User: The target is a bacterial GatB/YqeY domain-containing protein.

Target sequence: MGLKERLQEDLKAAMRAGDEPRKTAIRMALLAIRMAEVEAARPLSEDEILRVLQNEVKRRRETLEELERANRPDRLMAERAELEALLAYLPQPLTREEIEAMAREVIAEIGATSPAQLGEVMKRLMPRVRGRADGREVQEIVRRLLTEAAS

Starting minibinder sequence: DIIELLEKALDLRSEILKSGSPEFAEKVRGLLSEIMELLREIKSGEGGTEEKTAKLKKLRREARRALKKHRAKESS

Modelled complex:
Amino acid sequence: MGLKERLQEDLKAAMRAGDEPRKTAIRMALLAIRMAEVEAARPLSEDEILRVLQNEVKRRRETLEELERANRPDRLMAERAELEALLAYLPQPLTREEIEAMAREVIAEIGATSPAQLGEVMKRLMPRVRGRADGREVQEIVRRLLTEAAS
Amino acid sequence: DIIELLEKALDLRSEILKSGSPEFAEKVRGLLSEIMELLREIKSGEGGTEEKTAKLKKLRREARRALKKHRAKESS
Repeated sequence: MGLKERLQEDLKAAMRAGDEPRKTAIRMALLAIRMAEVEAARPLSEDEILRVLQNEVKRRRETLEELERANRPDRLMAERAELEALLAYLPQPLTREEIEAMAREVIAEIGATSPAQLGEVMKRLMPRVRGRADGREVQEIVRRLLTEAAS
Repeated sequence: DIIELLEKALDLRSEILKSGSPEFAEKVRGLLSEIMELLREIKSGEGGTEEKTAKLKKLRREARRALKKHRAKESS
């Protein structure tokens, strides 16, 4: 079952439960997906849908920051609930251990043996971890592993 | 409900592209473009949302009226 279908099913559940923040968040997510499909003139791939949801989360975080500055506690609770509802559809961040395991796999694939090959490893690894890991953290881990391999 | 308005505007666009002829779709292309621009602006929260909402409702009515007229002509 794809993300769009999950959102559609979960919208029905949110409506039955009277869960207004969840209902609003899902409707806005489905709307954003439809708008992106219109612009693409085709259905979106699962990766494209995920990126649409990531953008929606980013926008809501920006709204939360504005509401915190404006001292609007009434709006703040609703926005937080909506954000939490969307976060449930995004992949969990990779743990440090998971990033390390994936980095070791790429290092082995390339045959990388020194920190001089950091860029080569990162070029191969980053597409695999995009959206689930911080690039600085990934680079730190890869640098450490390559340094260890050189000793 | 702003979300409902946006949903209905997208539904109308889809209806026009599916049900209208390519000639009719080209005839109303400018109107559909303007509708899409307002959708993006309203969704992003830029500027005066109330004013843009009213304009979107007006454009939606124009587009629906044009489609209804087109269908009546095609059916005769």

Model: Every structure and every effect on binding described here comes from computation, not from experiment.

User: Binder Ser44, in helix 2, only grazes target Arg59. Is the binder predicted to bind better with S44A?

Model: No, about the same. Alanine makes no lasting target contact, which suggests the serine hydroxyl adds little. The starting design remains the baseline.

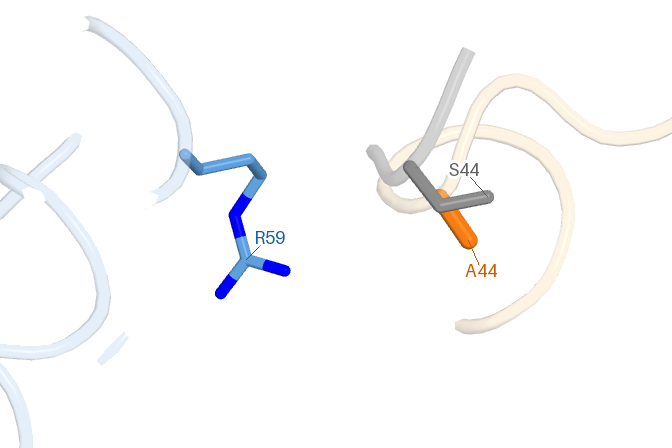
S44A beside target Arg59, with the old side chain gray, the new one orange and target residues blue. Here and below, any dashes link polar atoms that lie close in one sampled model; the description keeps to bonds found in a majority of the models.

User: Binder Ile3, in helix 1, rests on target Thr24, Arg27 and Met28, while Leu39, in helix 2, brushes target Met35. Would I3M+L39V help or hurt?

Model: Hurt, by prediction. Met3 keeps Arg27 and Met28 but loses Thr24, although Val39 settles against Met35. Flexible methionine may fit less snugly than branched isoleucine, but the two replacements cannot be separated here. Neither is kept.

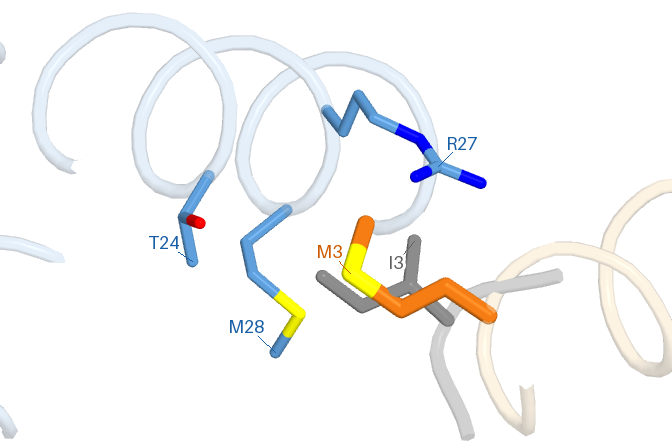
I3M with target Thr24, Arg27 and Met28.

User: Binder Arg60, in helix 3, has no consistent target contact. Is the R60Y variant going to bind worse?

Model: No, it is predicted to bind better. Tyrosine makes no consistent contact either, so the contacts do not explain the gain. R60Y enters the baseline.

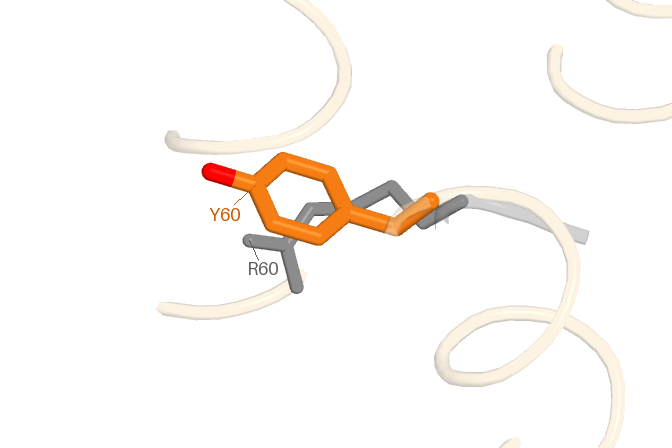
R60Y, with no target residue near enough to be drawn.

User: Binder Ile3 lies against target Arg27 and Met28. Binder Lys43, in helix 2, contacts target Met28, Ala32 and Met35, forms a salt bridge with Glu56, and hydrogen-bonds to the backbone of Arg59, close to its positive charge. After I3S+K43Q, does the binder attach better?

Model: No, it is expected to attach far less well, and no reliable bound arrangement emerges. Serine gives up nonpolar bulk and glutamine gives up the charge, so either could be responsible. The baseline stands.

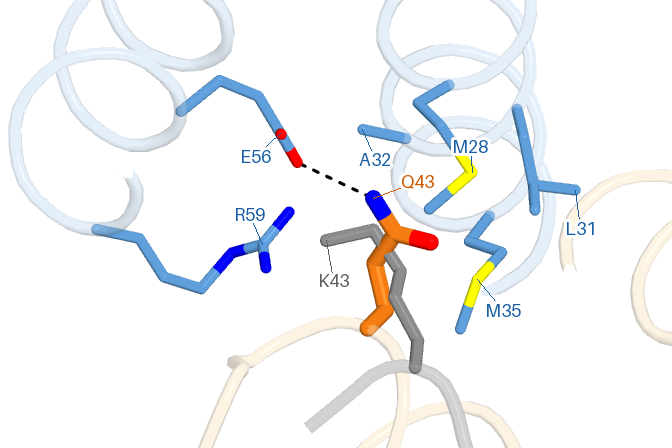
K43Q with target Met28, Leu31, Ala32, Met35, Glu56 and Arg59.

User: Binder Leu39 skims target Met35, and Lys43 spans from target Met28 to Glu56 and Arg59. Does the binder bind better with L39V+K43H?

Model: Yes, predicted binding is better. Val39 presses on Met35, while His43 lies against target Met28, Leu31, Ala32 and Met35 and hydrogen-bonds to the Met28 backbone. A ring may suit this nonpolar patch and avoid repulsion from Arg59, offsetting the lost salt bridge. Neither replacement can be credited alone, and both join the baseline.

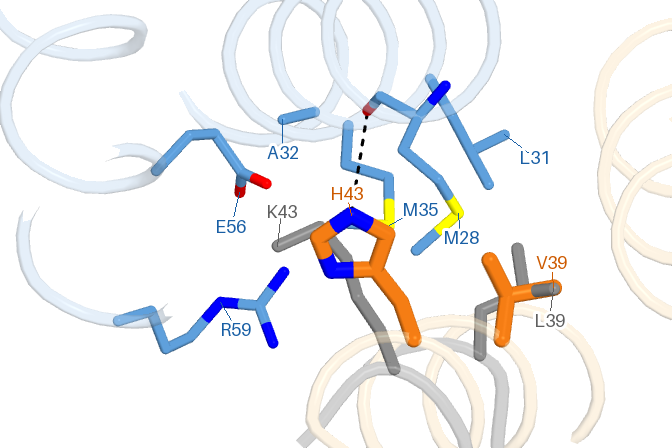
K43H and L39V with target Met28, Leu31, Ala32, Met35, Glu56 and Arg59.

User: Binder Ile3 still rests on target Arg27 and Met28. Would I3M alone help or hurt?

Model: Hurt, according to the model. Methionine touches the same residues, but binder His43 loses its hydrogen bond to the Met28 backbone. The longer chain may subtly disturb the fit around Met28. Ile3 stays.

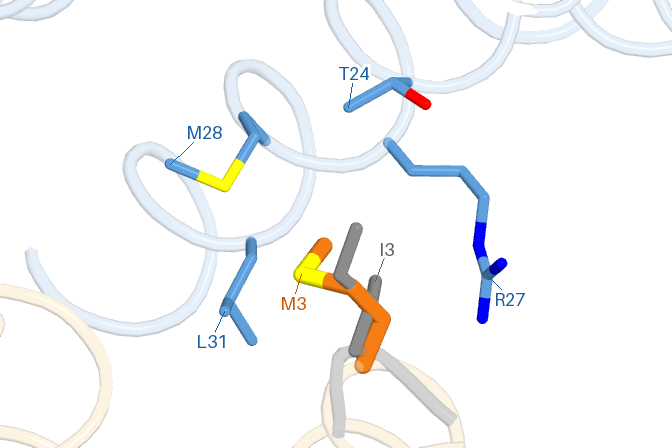
I3M with target Thr24, Arg27, Met28 and Leu31.

User: Binder Asp11, in helix 1, forms a salt bridge with target Arg34, and Ile3 meets Arg27 and Met28. Is I3M+D11E going to bind worse?

Model: Yes, far worse in the prediction. Met3 keeps those contacts, but Glu11 loses the bridge. The drop exceeds that of I3M alone, suggesting that glutamate's extra carbon misplaces the charge. Both are discarded.

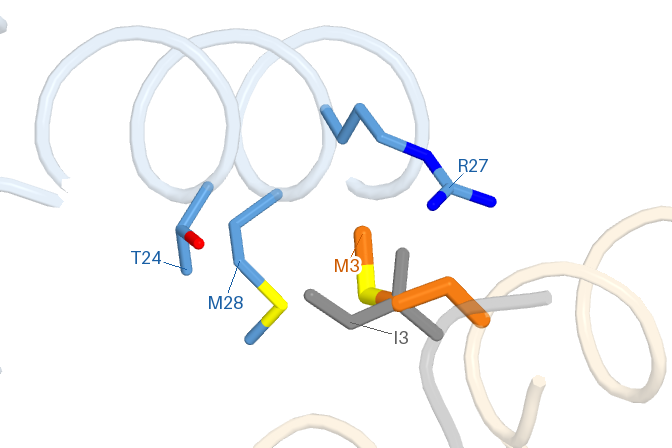
I3M with target Thr24, Arg27 and Met28.

User: Binder Asp11 pairs with target Arg34, and Ser44 grazes target Arg59. After D11E+S44A, does the binder attach better?

Model: No, it is predicted to attach less well. Glu11 only brushes Arg34, Ala44 still grazes Arg59, and the binder's His43 hydrogen bond disappears. Since S44A was neutral earlier, the missing salt bridge is the likelier cause. The baseline is unchanged.

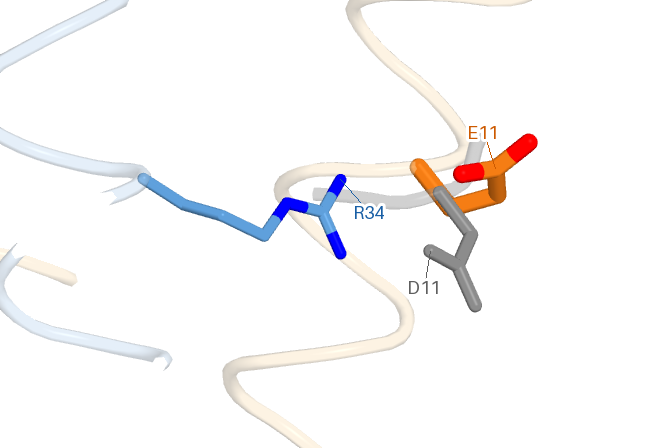
D11E with target Arg34.

User: Binder Arg40, in helix 2, now hardly reaches target Met35, and Ser44 skims target Arg59. Does the binder bind better with R40K+S44A?

Model: No, predicted binding is about the same. Lys40 leans on target Glu39 and forms a salt bridge with it, while Ala44 has no lasting contact. Water may compete with such an exposed charge pair, limiting its value. Neither is adopted.

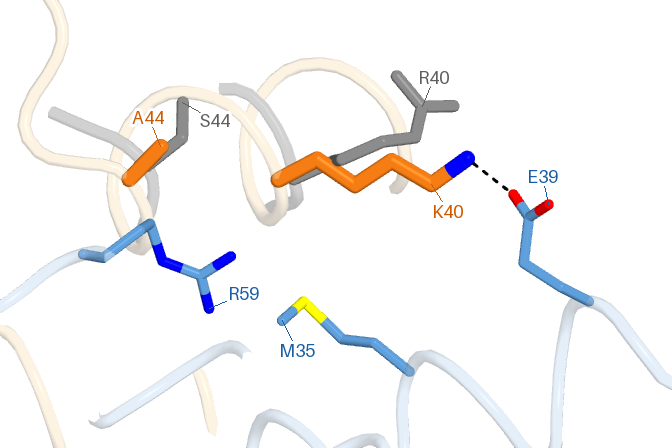
R40K and S44A with target Met35, Glu39 and Arg59.

User: Binder Glu4, in helix 1, brushes target Arg27. His43 covers target Met28, Leu31, Ala32 and Met35, with its backbone hydrogen bond. Would E4V+H43N help or hurt?

Model: Hurt, and the predicted loss is large. Val4 still brushes Arg27, but Asn43 retains only Met35 and loses the hydrogen bond. Asparagine is probably too small to cover the patch, though removing Glu4's charge could contribute. The baseline holds.

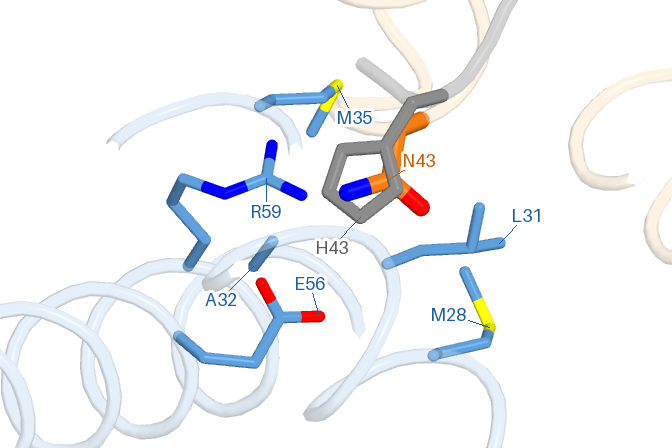
H43N with target Met28, Leu31, Ala32, Met35, Glu56 and Arg59.

User: Binder Asp1, in the loop before helix 1, forms a salt bridge with target Arg27. Is D1I going to bind worse?

Model: Yes, it is expected to bind far worse. Isoleucine finds no steady partner, and the binder's His43 hydrogen bond also goes. The acid probably secures this end of the binder to Arg27, which a hydrocarbon side chain cannot do. Asp1 stays.

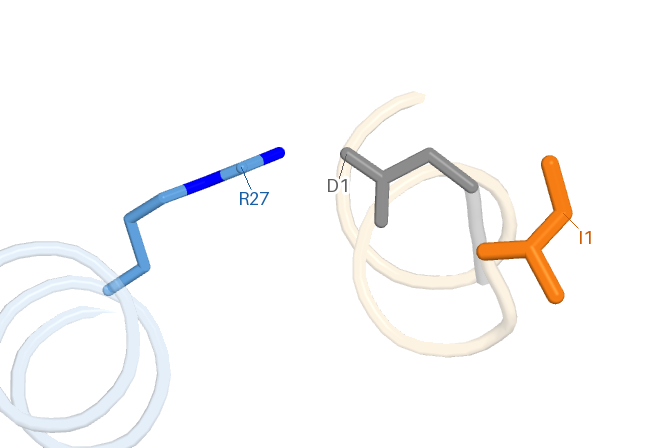
D1I with target Arg27.

User: Binder Leu6, in helix 1, sits against target Leu31. After L6R, does the binder attach better?

Model: No, predicted attachment is far weaker, with no trustworthy placement on the target. Arginine would likely bury a charge in a nonpolar contact, near a target helix already carrying Arg27 and Arg34. Leu6 stays.

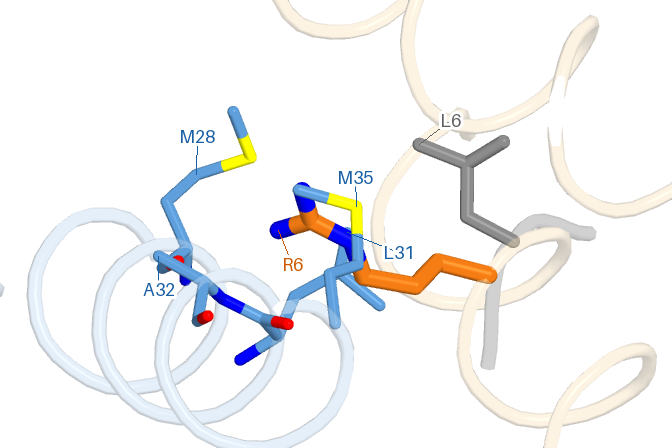
L6R laid onto the baseline's pose, with target Met28, Leu31, Ala32 and Met35.

User: Binder Asp1 pairs with target Arg27, and Leu10, in helix 1, rests on target Arg34 and Met35. Does the binder bind better with D1Y+L10W?

Model: No, far worse by prediction. Tyr1 loses the salt bridge. Trp10 reaches target Leu31, Arg34, Met35 and Val38, but binder Met36 leaves Val38 and binder Val39 leaves Met35. Tryptophan may crowd its neighbors, although losing Asp1 could suffice, as D1I suggests. Neither is kept.

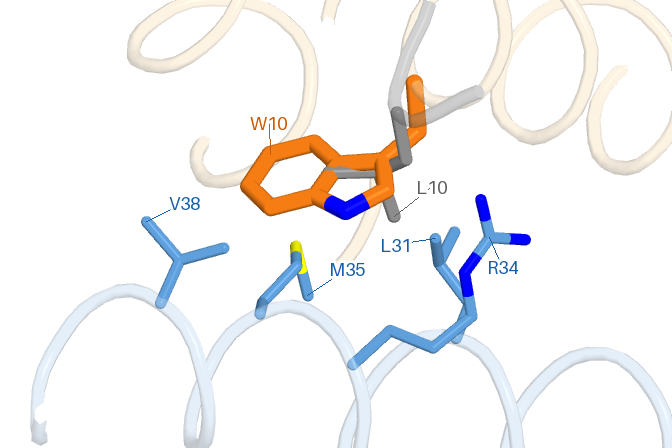
L10W with target Leu31, Arg34, Met35 and Val38.

User: Would L6M, at binder Leu6's contact with target Leu31, help or hurt?

Model: Neither, really, in the model. Methionine keeps the Leu31 contact, probably because it resembles leucine in size and nonpolar character. The baseline retains Leu6.

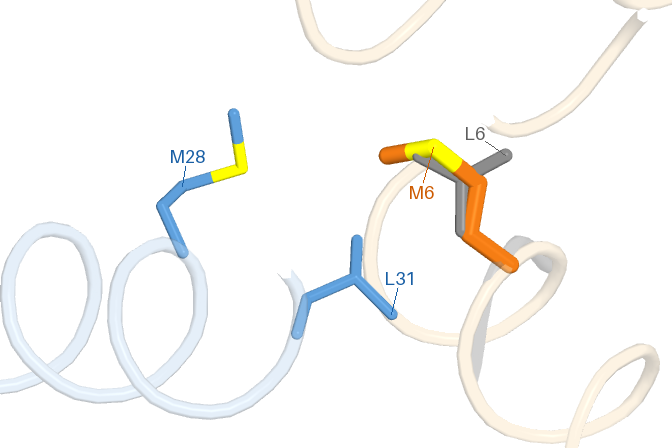
L6M with target Met28 and Leu31.

User: Binder Leu6 meets target Leu31, and Glu7 beside it forms a salt bridge with target Arg27. Is L6Y+E7D going to bind worse?

Model: Yes, far worse as predicted, and no dependable complex is found. Tyrosine may be too bulky, or aspartate too short to reach Arg27, and this design cannot distinguish the two. Both are dropped.

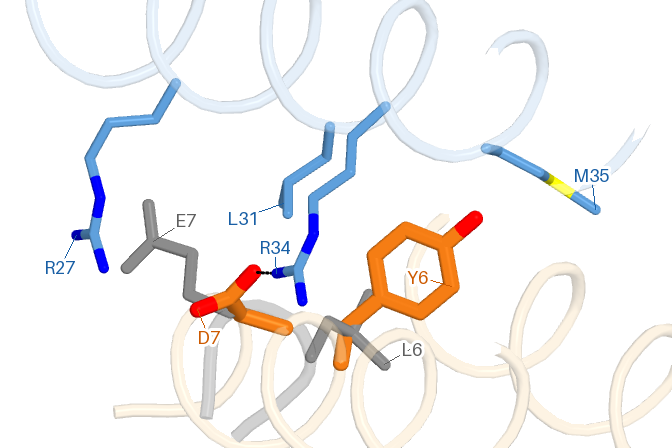
L6Y and E7D with target Arg27, Leu31, Arg34 and Met35.

User: With L6A replacing the binder leucine that faces target Leu31, does the binder attach better?

Model: No, it is expected to attach far less well. Alanine still touches Leu31, but the binder's Glu7 salt bridge and His43 hydrogen bond vanish, and its Met36 moves from target Val38 to Met35 and Glu39. Leucine's bulk probably sets the spacing that the surrounding contacts need. Leu6 remains.

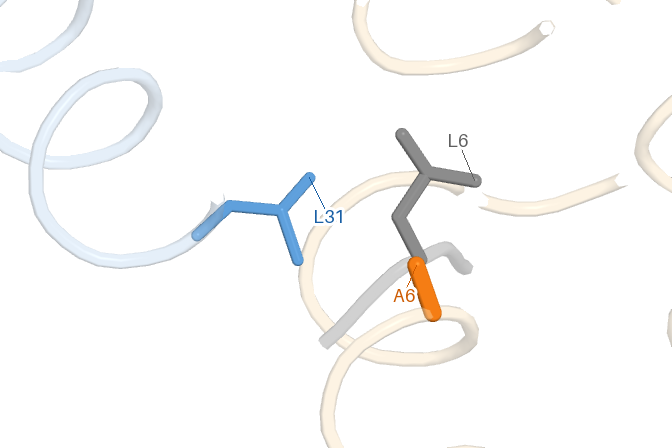
L6A with target Leu31.

User: Binder Ile3 lies on target Arg27 and Met28, while binder Ile35, in helix 2, has no regular target contact. Does the binder bind better with I3M+I35M?

Model: No, predicted binding is about the same. The binder shifts, and Met3 now also reaches target Thr24 and Leu31, while the binder's new Met35 stays off the target. Helix 2 trades contacts, losing the His43 hydrogen bond. This repositioning may compensate for the cost of I3M. The baseline stands.

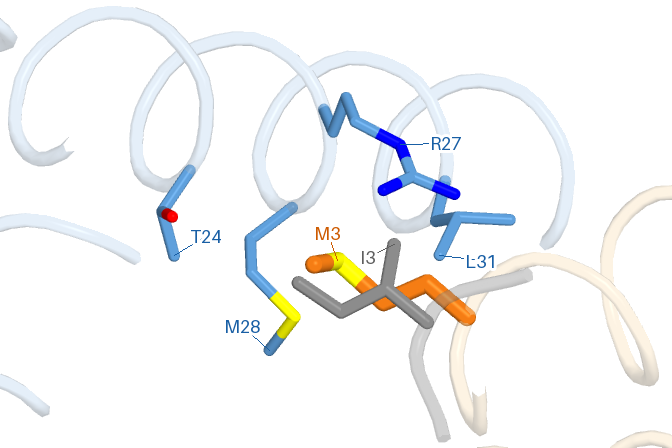
I3M with target Thr24, Arg27, Met28 and Leu31.

User: Binder Glu4 grazes target Arg27, and His43 fills the patch from target Met28 to Met35. Would E4S+H43Y help or hurt?

Model: Neither, by prediction. Ser4 hydrogen-bonds to Arg27. Tyr43 preserves histidine's packing and backbone hydrogen bond, reaches target Arg59, and hydrogen-bonds to target Glu56. Another ring apparently serves here, though the extra contacts bring this pair no net gain. Neither is adopted.

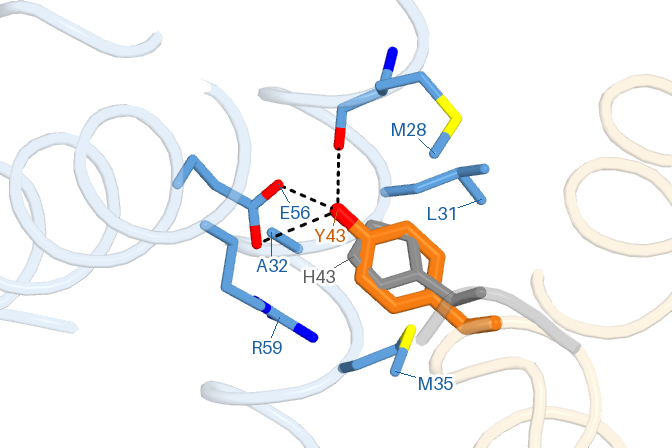
H43Y with target Met28, Leu31, Ala32, Met35, Glu56 and Arg59.

User: Binder Arg13, in helix 1, lies against target Val38. Is R13K going to bind worse?

Model: Yes, predicted binding is worse. Lysine still touches Val38, but binder Met36 loses its contact there, while binder Arg40 gains one with target Met35. Arginine's broad, flat tip may support the packing around Val38 better. Arg13 stays.

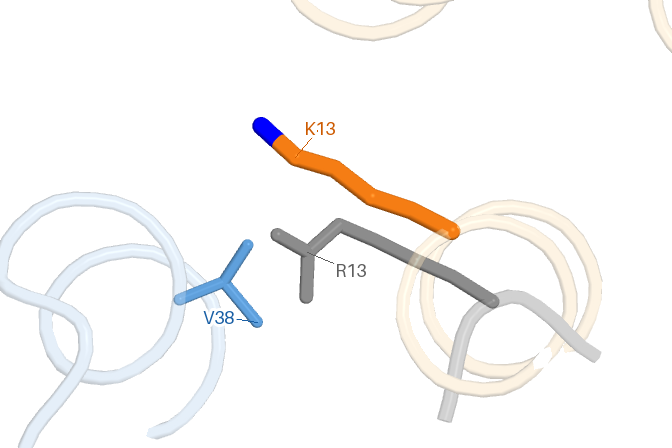
R13K with target Val38.

User: Which design comes out best, and what does this target want from a binder?

Model: The best carries L39V+K43H+R60Y and is predicted to bind far better than the start, with a confidently modelled interface.

Final sequence: DIIELLEKALDLRSEILKSGSPEFAEKVRGLLSEIMELVREIHSGEGGTEEKTAKLKKLYREARRALKKHRAKESS

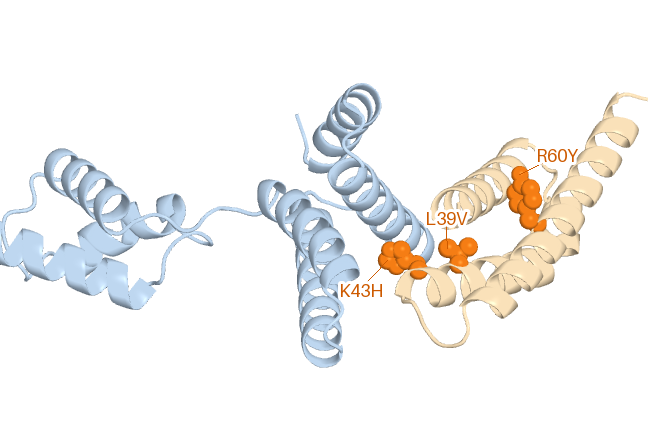
The final complex, with the target pale blue, the binder pale orange and side chains that differ from the start as orange spheres.

The predictions favor nonpolar packing along the target helix bearing Met28, Leu31, Met35 and Val38, flanked by acids. Binder Asp1 and Glu7 pair with target Arg27, and binder Asp11 with target Arg34. In binder helix 1, they favor isoleucine at 3, leucine or methionine at 6 and arginine at 13, with Leu10 retained against target Met35.

In binder helix 2, Met36 and Val39 continue the packing, and position 43 appears to suit a ring, histidine or tyrosine, that covers the nonpolar patch and hydrogen-bonds to the target's Met28 backbone. Binder positions 40 and 44 seem tolerant, and Tyr60 is favored for reasons the contacts leave open.

The predictions argue against removing the acid at 1, lengthening it at 11, or putting a charged or tiny side chain at 6. Designs with bulky aromatics at 6 or 10, or amides at 43, also fare poorly, though each carries a second replacement that may share the blame.